Biochemist: The target is a DUF3782 domain-containing protein.

Target sequence: MDKKSLQGMLNELKGRMLELIVYRELNRCRKTQKPILNFQQRLRPVVRPTSEQQALLAQCGEALFQDIVMNHYVSVPGQITEEIDVVAEGFDAESCWVLAFEVKNRAEKNLPSMTEAQLFVSKVDKLKQHKAQTGKAIKFVCPVYLSAEGFDAEIETWLHEQGVLTTDKAHWES

Starting minibinder sequence: MREYERAARGFRRSWRRFVRLLNRLERSDDPDDEGNFEKLLEEGEIMVRELERALKEQDREEER

Predicted complex (target, then binder):
């Protein structure tokens, strides 16, 4: 087995383990029917959050979720199927809401690229289109990018401008 | 046999067990059994340490 293959396996394993940690916490909330404890404090701060971002944080922090899914597939007709790493879904008679995670667990020399950030925003757009087809009103879609070792500042700022919240392993596991 | 090759062989066995446990977790009606999560995370941490060790050994061999 060569070094490149071994590094690839390590990256995949570390990513899957961090996804499991996220899944476990969300599933505990589902099982106990409690919101995510201190949701806003588990995120990296947004500089000068808009009123929409403040509402999103409050709504998601008080929400209850009924389904937690790893490797959630999103299909939109005429487009390729995408995969979102961890998704929590909630609903009532009239509406639905979604919390969606992208998870990267790589060393500081391999922080998420702009291409990877753009890909996640594209996946979130497809998720919104998919949910709009259900006929229920969408209360919120809360996208979160979790990068274990953090972000380059320019990329994080861009994500926040796209309505994507950010976190790292230290904040999420606090 | 070099330490890297020994570690890689052990890793393949552990990886298959890890994937099997993960697939069972994903297919469970109630996949939140804390014992199963803890076991899966412990297996993963062991595998991470073994892979990191093997990568460091490979780096040393390439520098010689």
């Amino acid at each position: 087995m060569d070094k490149k293959s071994l590094q690839g396996m390590l990256n995949e394993l570390k990513g899957r383990m961090l996804e499991l940690i996220v899944y476990r916490e969300l599933n505990r909330c589902r099982k106990t029917q409690k919101p995510i404890l201190n949701f806003q404090q588990r995120l990296r701060p947004v500089v000068r959050p808009t009123s929409e971002q403040q509402a999103l944080l409050a709504q998601c922090g008080e929400a209850l979720f009924q389904d937690i899914v790893m490797n959630h597939y999103v299909s939109v007709p005429g487009q390729i199927t995408e995969e979102i790493d961890v998704v929590a879904e909630g609903f009532d008679a009239e509406s639905c809401w979604v919390l969606a995670f992208e998870v990267k667990n790589r060393a500081e020399k391999n922080l998420p690229s702009m291409t990877e950030a753009q890909l996640f925003v594209s996946k979130v757009d497809k998720l919104k289109q998919h949910k709009a087809q259900t006929g229920k009103a969408i209360k919120f879609v809360c996208p979160v990018y979790l990068s274990a070792e953090g972000f380059d500042a320019e990329i994080e700022t861009w994500l926040h401008e796209q309505g994507v919240l950010t976190t790292d392993k230290a904040h999420w596991e606090s | 046999m070099r330490e890297y090759e020994r570690a890689a062989r052990g890793f393949r066995r552990s990886w298959r067990r890890f994937v099997r446990l993960l697939n069972r977790l994903e297919r469970s009606d109630d996949p939140d059994d804390e014992g199963n999560f803890e076991k899966l995370l412990e297996e993963g941490e062991i595998m991470v340490r073994e892979l990191e060790r093997a990568l460091k050994e490979q780096d040393r061999e390439e520098e010689r």

All structures and binding outcomes here are computed predictions, not measurements.

What happens to binding in the binder's p.Val48Trp mutant?

Structural biologist: It is predicted to go down, so the starting sequence remains the working design. Val48, in the binder's second helix, rests against the target's Leu10 and Leu13. Tryptophan keeps Leu10 but trades Leu13 for Lys14 and Met17. Elsewhere, binder Pro31 gains a backbone hydrogen bond to target Lys31, and binder Glu34 loses its salt bridge to target Arg24. The compact valine probably fits the leucines better.

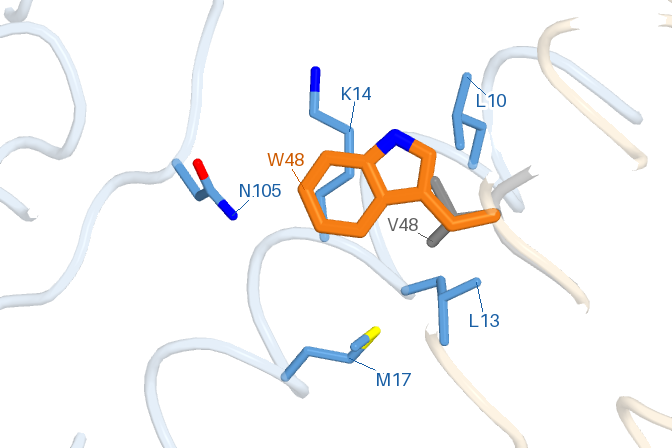
The p.Val48Trp site, with the old side chain gray, the new one orange, and target residues including Leu10, Leu13, Lys14 and Met17 blue. Only one of the repeated predictions is pictured each time, with dashes for its possible hydrogen bonds; the text goes by what most predictions agree on, which may be fewer bonds.

Biochemist: Compare p.Met47Phe with the working design: which binds more tightly?

Structural biologist: The working design does, by prediction, so Met47 stays. Both side chains reach from the second helix to target Leu13, and the contacts don't explain the difference. Perhaps flexible methionine adapts to the leucine better than a rigid ring can.

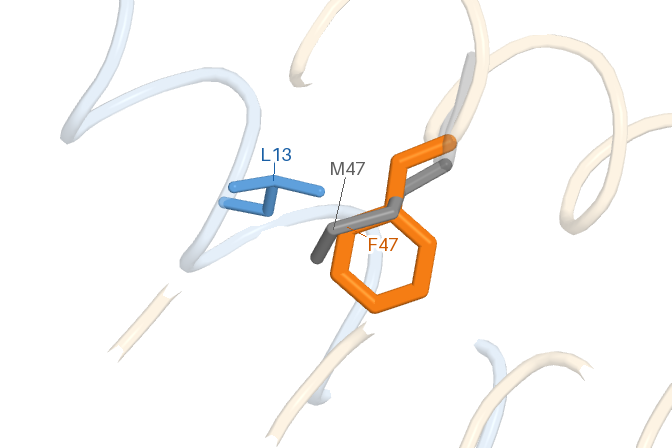
The p.Met47Phe replacement beside target Leu13.

Biochemist: What is the expected outcome of p.Glu45Asp?

Structural biologist: Binding is expected to be unchanged, and Glu45 is retained. This second-helix glutamate lies against target Met17, while aspartate, one carbon shorter, only grazes it. That contact seems to contribute little.

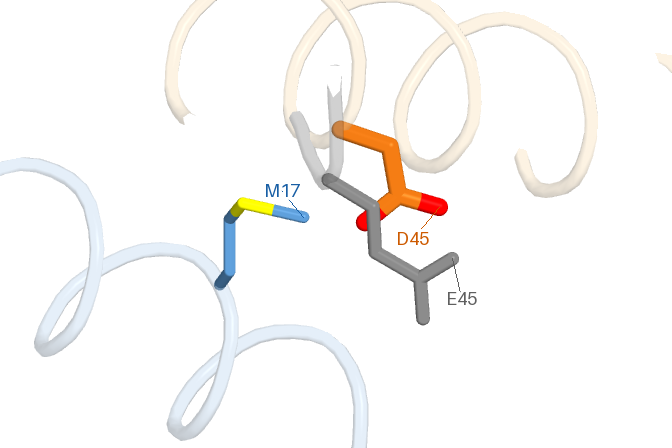
The p.Glu45Asp replacement beside target Met17.

Biochemist: Would you keep p.Asp30Trp or drop it?

Structural biologist: Either way, predicted binding doesn't shift, so Asp30 stays. It sits in the binder's loop without a lasting target contact. Tryptophan reaches the target's Leu20, Tyr23 and Met70, and binder Phe18 and Leu41 pick up target Met17, but binder Glu34 loses its bridge to target Arg24. The gains may be offset; touching more of the target does not by itself improve a design.

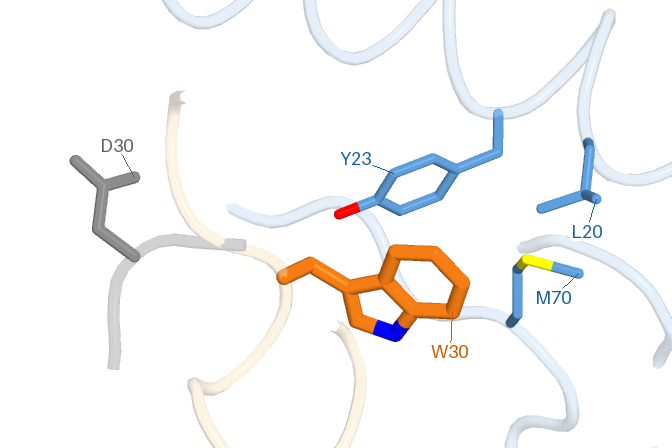
The p.Asp30Trp site with target Leu20, Tyr23 and Met70, the old binder overlaid on the new pose.

Biochemist: Would p.Asp59Thr be worth adopting for binding?

Structural biologist: Not especially; modelled binding barely changes, and it is left out. Late in the second helix, the salt bridge from Asp59 to target Lys3 becomes a hydrogen bond from threonine. Binder Leu55 also meets that lysine, while binder Glu26 loses its bridge to target Arg16 and binder Leu51 leaves target Leu6. A neutral polar group apparently serves as well as a charge here.

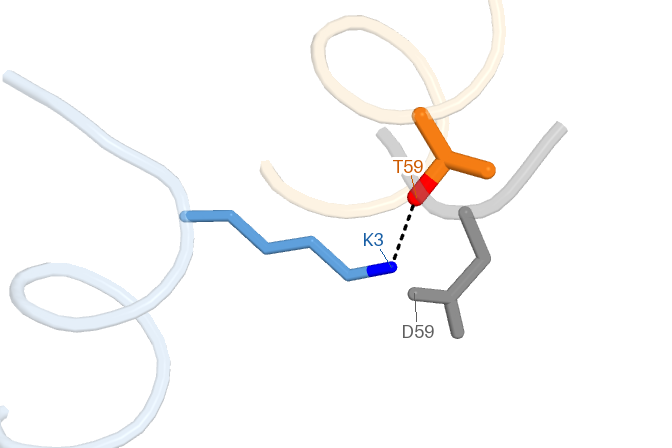
The p.Asp59Thr replacement beside target Lys3.

Biochemist: Is the interaction likely to be reinforced by p.Leu51Arg?

Structural biologist: No, it is predicted to be severely undermined, so Leu51 stays. This second-helix leucine nestles against the target's Leu6 and Leu10. The mutant cannot be placed reliably on the target, so its contacts are unknown. A plausible cause is the cost of forcing a charged group into a hydrophobic patch.

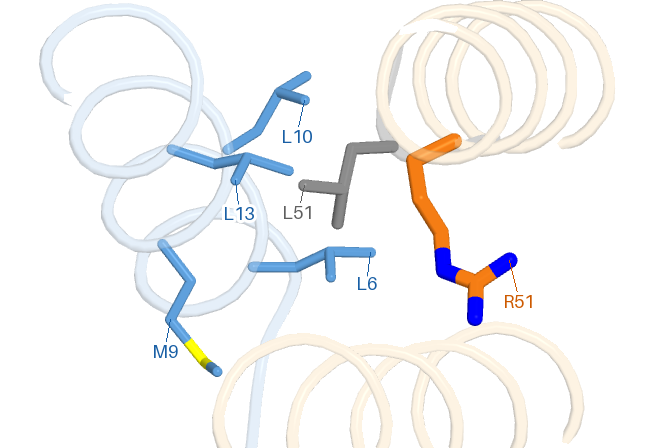
The p.Leu51Arg site with target Leu6, Met9, Leu10 and Leu13.

Biochemist: What happens to binding with p.Gly44Val?

Structural biologist: It falls sharply in the prediction, and Gly44 is kept. The glycine, in the second helix, just brushes target Leu13 and Met17, and with valine no dependable bound arrangement emerges. Having no side chain may be what lets the helix approach so closely.

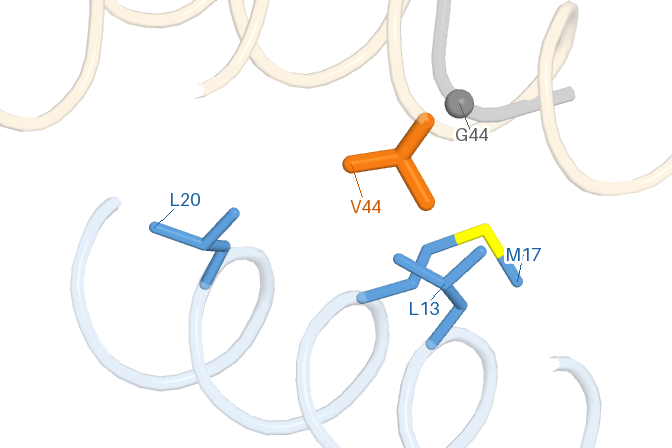
The p.Gly44Val site with target Leu13, Met17 and Leu20.

Biochemist: Which binds more tightly, p.Gln58Val or the working design?

Structural biologist: Neither; they are predicted to be equivalent, so Gln58 remains. Near the end of the second helix, both side chains lean on target Lys3. Salt bridges from binder Glu26 to target Arg16 and binder Glu62 to target Lys3 disappear, which suggests that neither is essential.

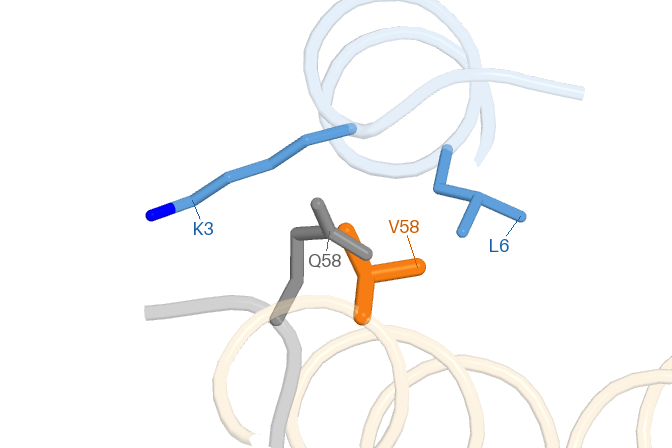
The p.Gln58Val site with target Lys3 and Leu6.

Biochemist: What outcome do you expect from p.Gly44Trp?

Structural biologist: Greatly diminished binding is predicted, so glycine stays again. Its light touch on target Leu13 and Met17 gives way to a complex too uncertain to read. Since both modest valine and bulky tryptophan fare so badly, I infer that there is very little room here, even for a side chain that matches the hydrophobic surroundings.

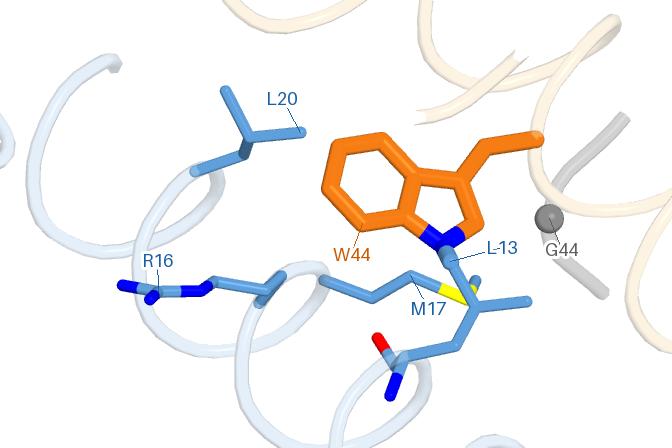
The p.Gly44Trp site with target Leu13, Arg16, Met17 and Leu20.

Biochemist: Would you keep or drop p.Gln58Arg?

Structural biologist: It makes no real difference to computed binding, and the working design keeps glutamine. Arginine lies against target Lys3 as glutamine does, while binder Leu51 loses touch with target Leu6. Polar, hydrophobic and positive side chains all fare alike at position 58, so it looks permissive.

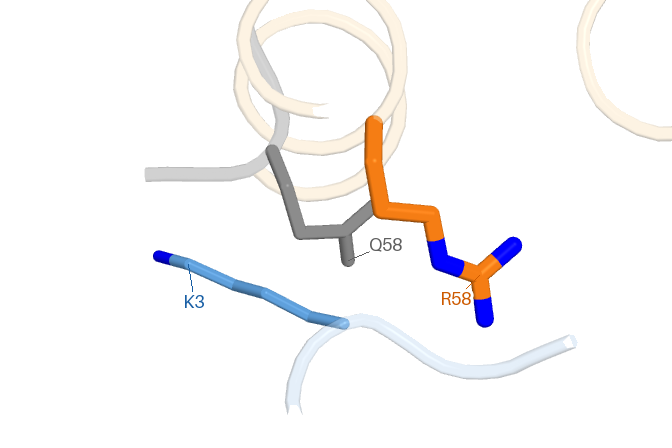
The p.Gln58Arg replacement beside target Lys3.

Biochemist: If p.Leu40Val were adopted, would it be worth keeping?

Structural biologist: Not particularly; predicted binding hardly moves, so Leu40 stays. Leucine and valine both meet target Leu20 from the second helix. The smaller hydrophobic side chain appears sufficient.

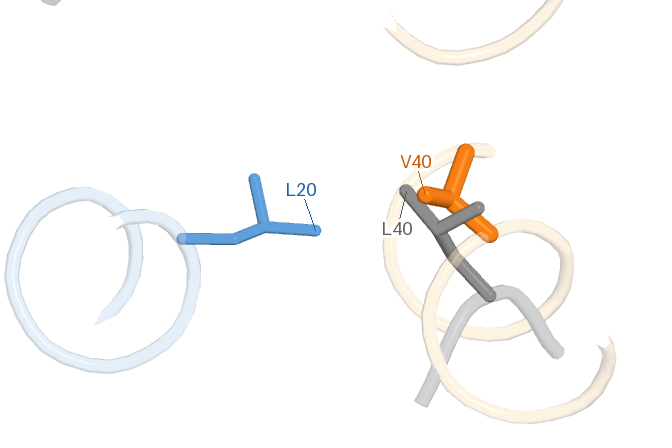
The p.Leu40Val replacement beside target Leu20.

Biochemist: Is p.Arg12Thr likely to strengthen the interaction?

Structural biologist: No, it is predicted to leave it as is, and Arg12 remains. This first-helix arginine rests on target Met1, whereas threonine has no consistent partner. That contact with the tip of the target chain seems dispensable.

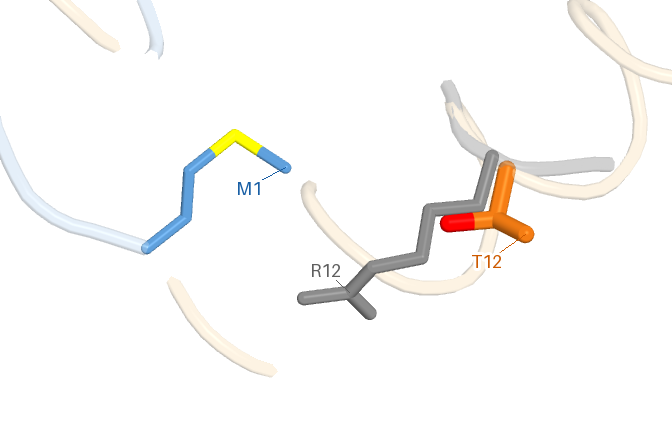
The p.Arg12Thr site with target Met1.

Biochemist: What happens to binding in the p.Pro31Arg mutant?

Structural biologist: It is predicted to go up, and this mutant becomes the working design. Pro31, in the binder's loop, only skims target Tyr23 and Asn27. Arginine makes a hydrogen bond to Tyr23, a backbone hydrogen bond to Asn27 and a salt bridge to target Asp67. It also lies against Asn27 and target Arg30, which brings like charges close together.

Elsewhere, binder Ala8 meets target Met1, and binder Glu26 settles against target Tyr23 and hydrogen-bonds to the backbone of target Met70. Binder Tyr4 loses its hydrogen bond to the Met1 backbone, and binder Glu26 and Glu34 lose their bridges to target Arg16 and Arg24, respectively. The new polar network presumably outweighs those losses and the repulsion.

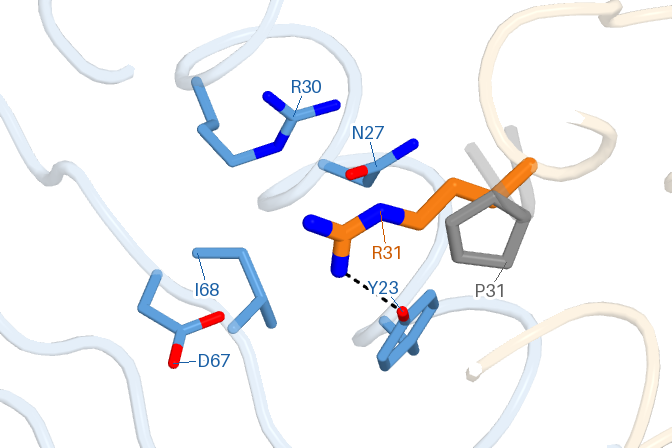
The p.Pro31Arg site with target Tyr23, Asn27, Arg30, Asp67 and Ile68.

Biochemist: Compare p.Phe37Ile with this working design: which binds more tightly?

Structural biologist: They look equivalent in the prediction, so Phe37 stays. Early in the second helix, its ring covers target Leu20, Tyr23 and Arg24; isoleucine gives up Leu20. Binder Tyr4, Ala8 and Glu26 revert to their earlier contacts, and binder Trp15 gains target Met9. An aromatic ring does not seem necessary here.

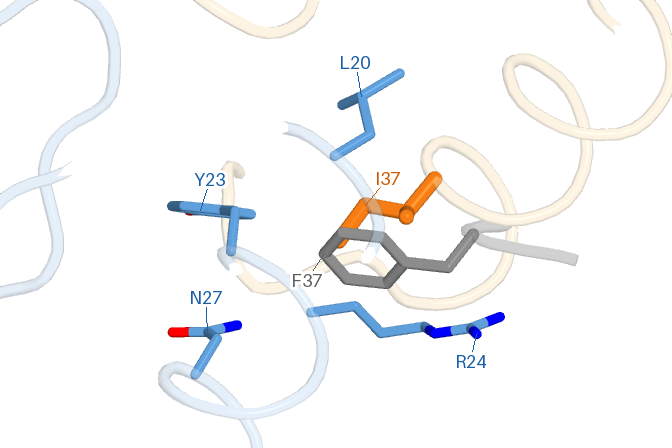
The p.Phe37Ile site with target Leu20, Tyr23, Arg24 and Asn27.

Biochemist: What is the expected binding outcome of p.Val19Asn?

Structural biologist: Greatly improved binding is predicted, so it joins p.Pro31Arg in the working design. Val19, in the first helix, has no stable contact with the target, while asparagine hydrogen-bonds to target Arg16. Its amide oxygen can accept a bond from arginine, which valine's side chain cannot do. Giving that charged group a polar partner probably helps, though it may not explain the whole gain.

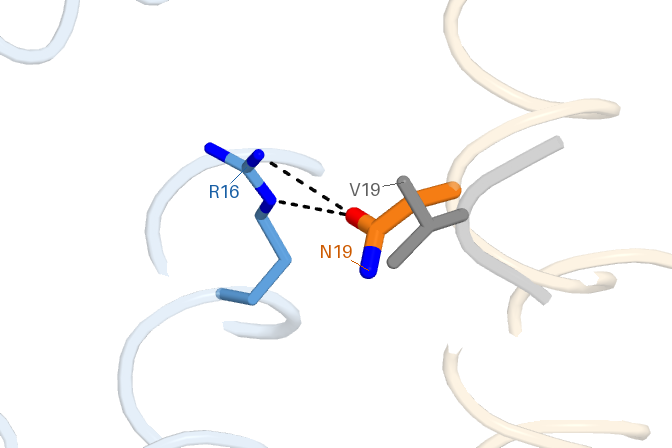
The p.Val19Asn replacement beside target Arg16.

Biochemist: Would you keep p.Phe37Trp or drop it?

Structural biologist: Drop it; predicted binding suffers. Tryptophan touches target Leu20, Tyr23 and Arg24 just as phenylalanine does, and binder Glu34 regains its bridge to Arg24. However, binder Glu26 no longer rests against target Met70, and binder Arg31 loses its hydrogen bond to target Tyr23 and its packing against target Asn27. With isoleucine tolerated, I suspect the larger ring crowds its neighbours.

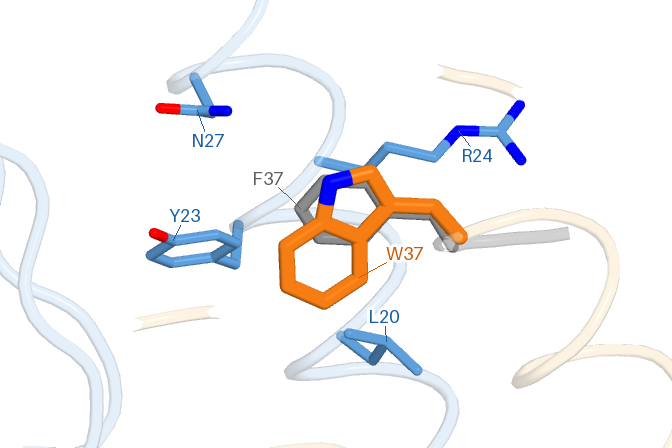
The p.Phe37Trp site with target Leu20, Tyr23, Arg24 and Asn27.

Biochemist: Would p.Phe11Val be worth keeping for binding purposes?

Structural biologist: No, modelled binding declines, so Phe11 stays. In the working design, this first-helix ring lies across target Met9 and Leu13. Valine scarcely reaches Met9 and misses Leu13, so it is probably too short to cover this hydrophobic surface.

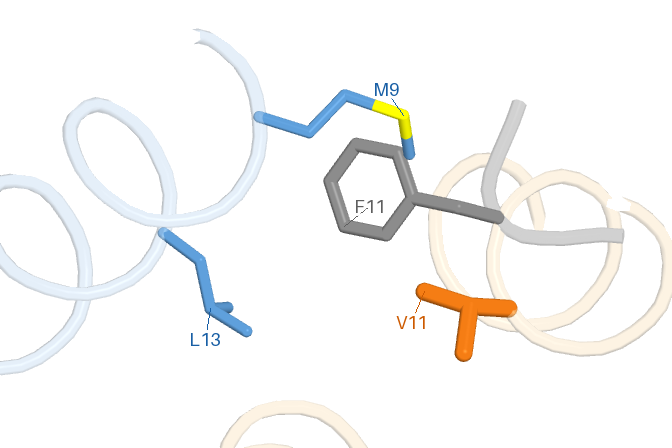
The p.Phe11Val site with target Met9 and Leu13.

Biochemist: Is the interaction likely to be reinforced by p.Glu38Asn?

Structural biologist: No, it is expected to stay as it is, and Glu38 is retained. This second-helix glutamate now only grazes target Arg24, while asparagine hydrogen-bonds to it. Binder Glu34 and Leu41 also close on Arg24, and Leu41 reaches target Met17. Binder Arg31 again loses its bond to target Tyr23 and its packing against target Asn27. These changes may cancel, which also cautions against blaming those losses alone for the p.Phe37Trp result.

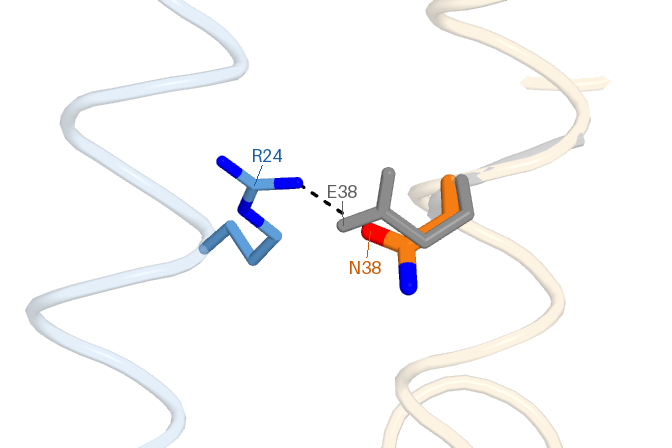
The p.Glu38Asn replacement beside target Arg24.

Biochemist: Which design comes out best overall?

Structural biologist: The one carrying p.Val19Asn and p.Pro31Arg. It is predicted to bind far better than the starting design, with a confidently modelled interface.

Its sequence is: MREYERAARGFRRSWRRFNRLLNRLERSDDRDDEGNFEKLLEEGEIMVRELERALKEQDREEER

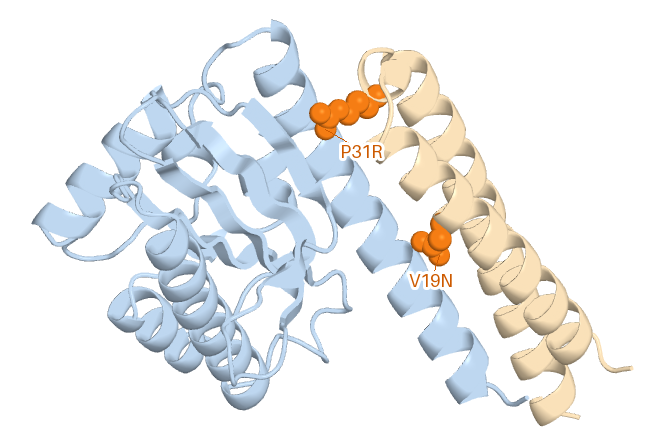
The whole final complex, with the target pale blue, the binder pale orange, and the side chains from p.Val19Asn and p.Pro31Arg as orange spheres.

Biochemist: So what does this target want from a binder?

Structural biologist: The predictions favor a closely fitted hydrophobic face against the target's helical stretch from Leu6 to Leu20. On the binder, that means a large ring at Phe11, flexible Met47, compact Val48, nonpolar Leu51 and a glycine at position 44. Position 37 takes phenylalanine or isoleucine, and position 40 leucine or valine. Binder Tyr4, Trp15, Leu41 and Leu55 also line this face, though no mutant tests them.

The predicted gains come from polar side chains at binder positions that previously made little contact: Asn19 facing target Arg16, and Arg31 reaching target Tyr23, Asn27 and Asp67. New contacts alone are no guarantee, as positions 30 and 38 show, and the replacements at binder positions 12, 45, 58 and 59 matter little.

Above all, the predictions argue against adding bulk at binder position 44 or putting a charge such as arginine at 51. They also disfavor tryptophan at 37 or 48, phenylalanine at 47, and a side chain as small as valine at 11.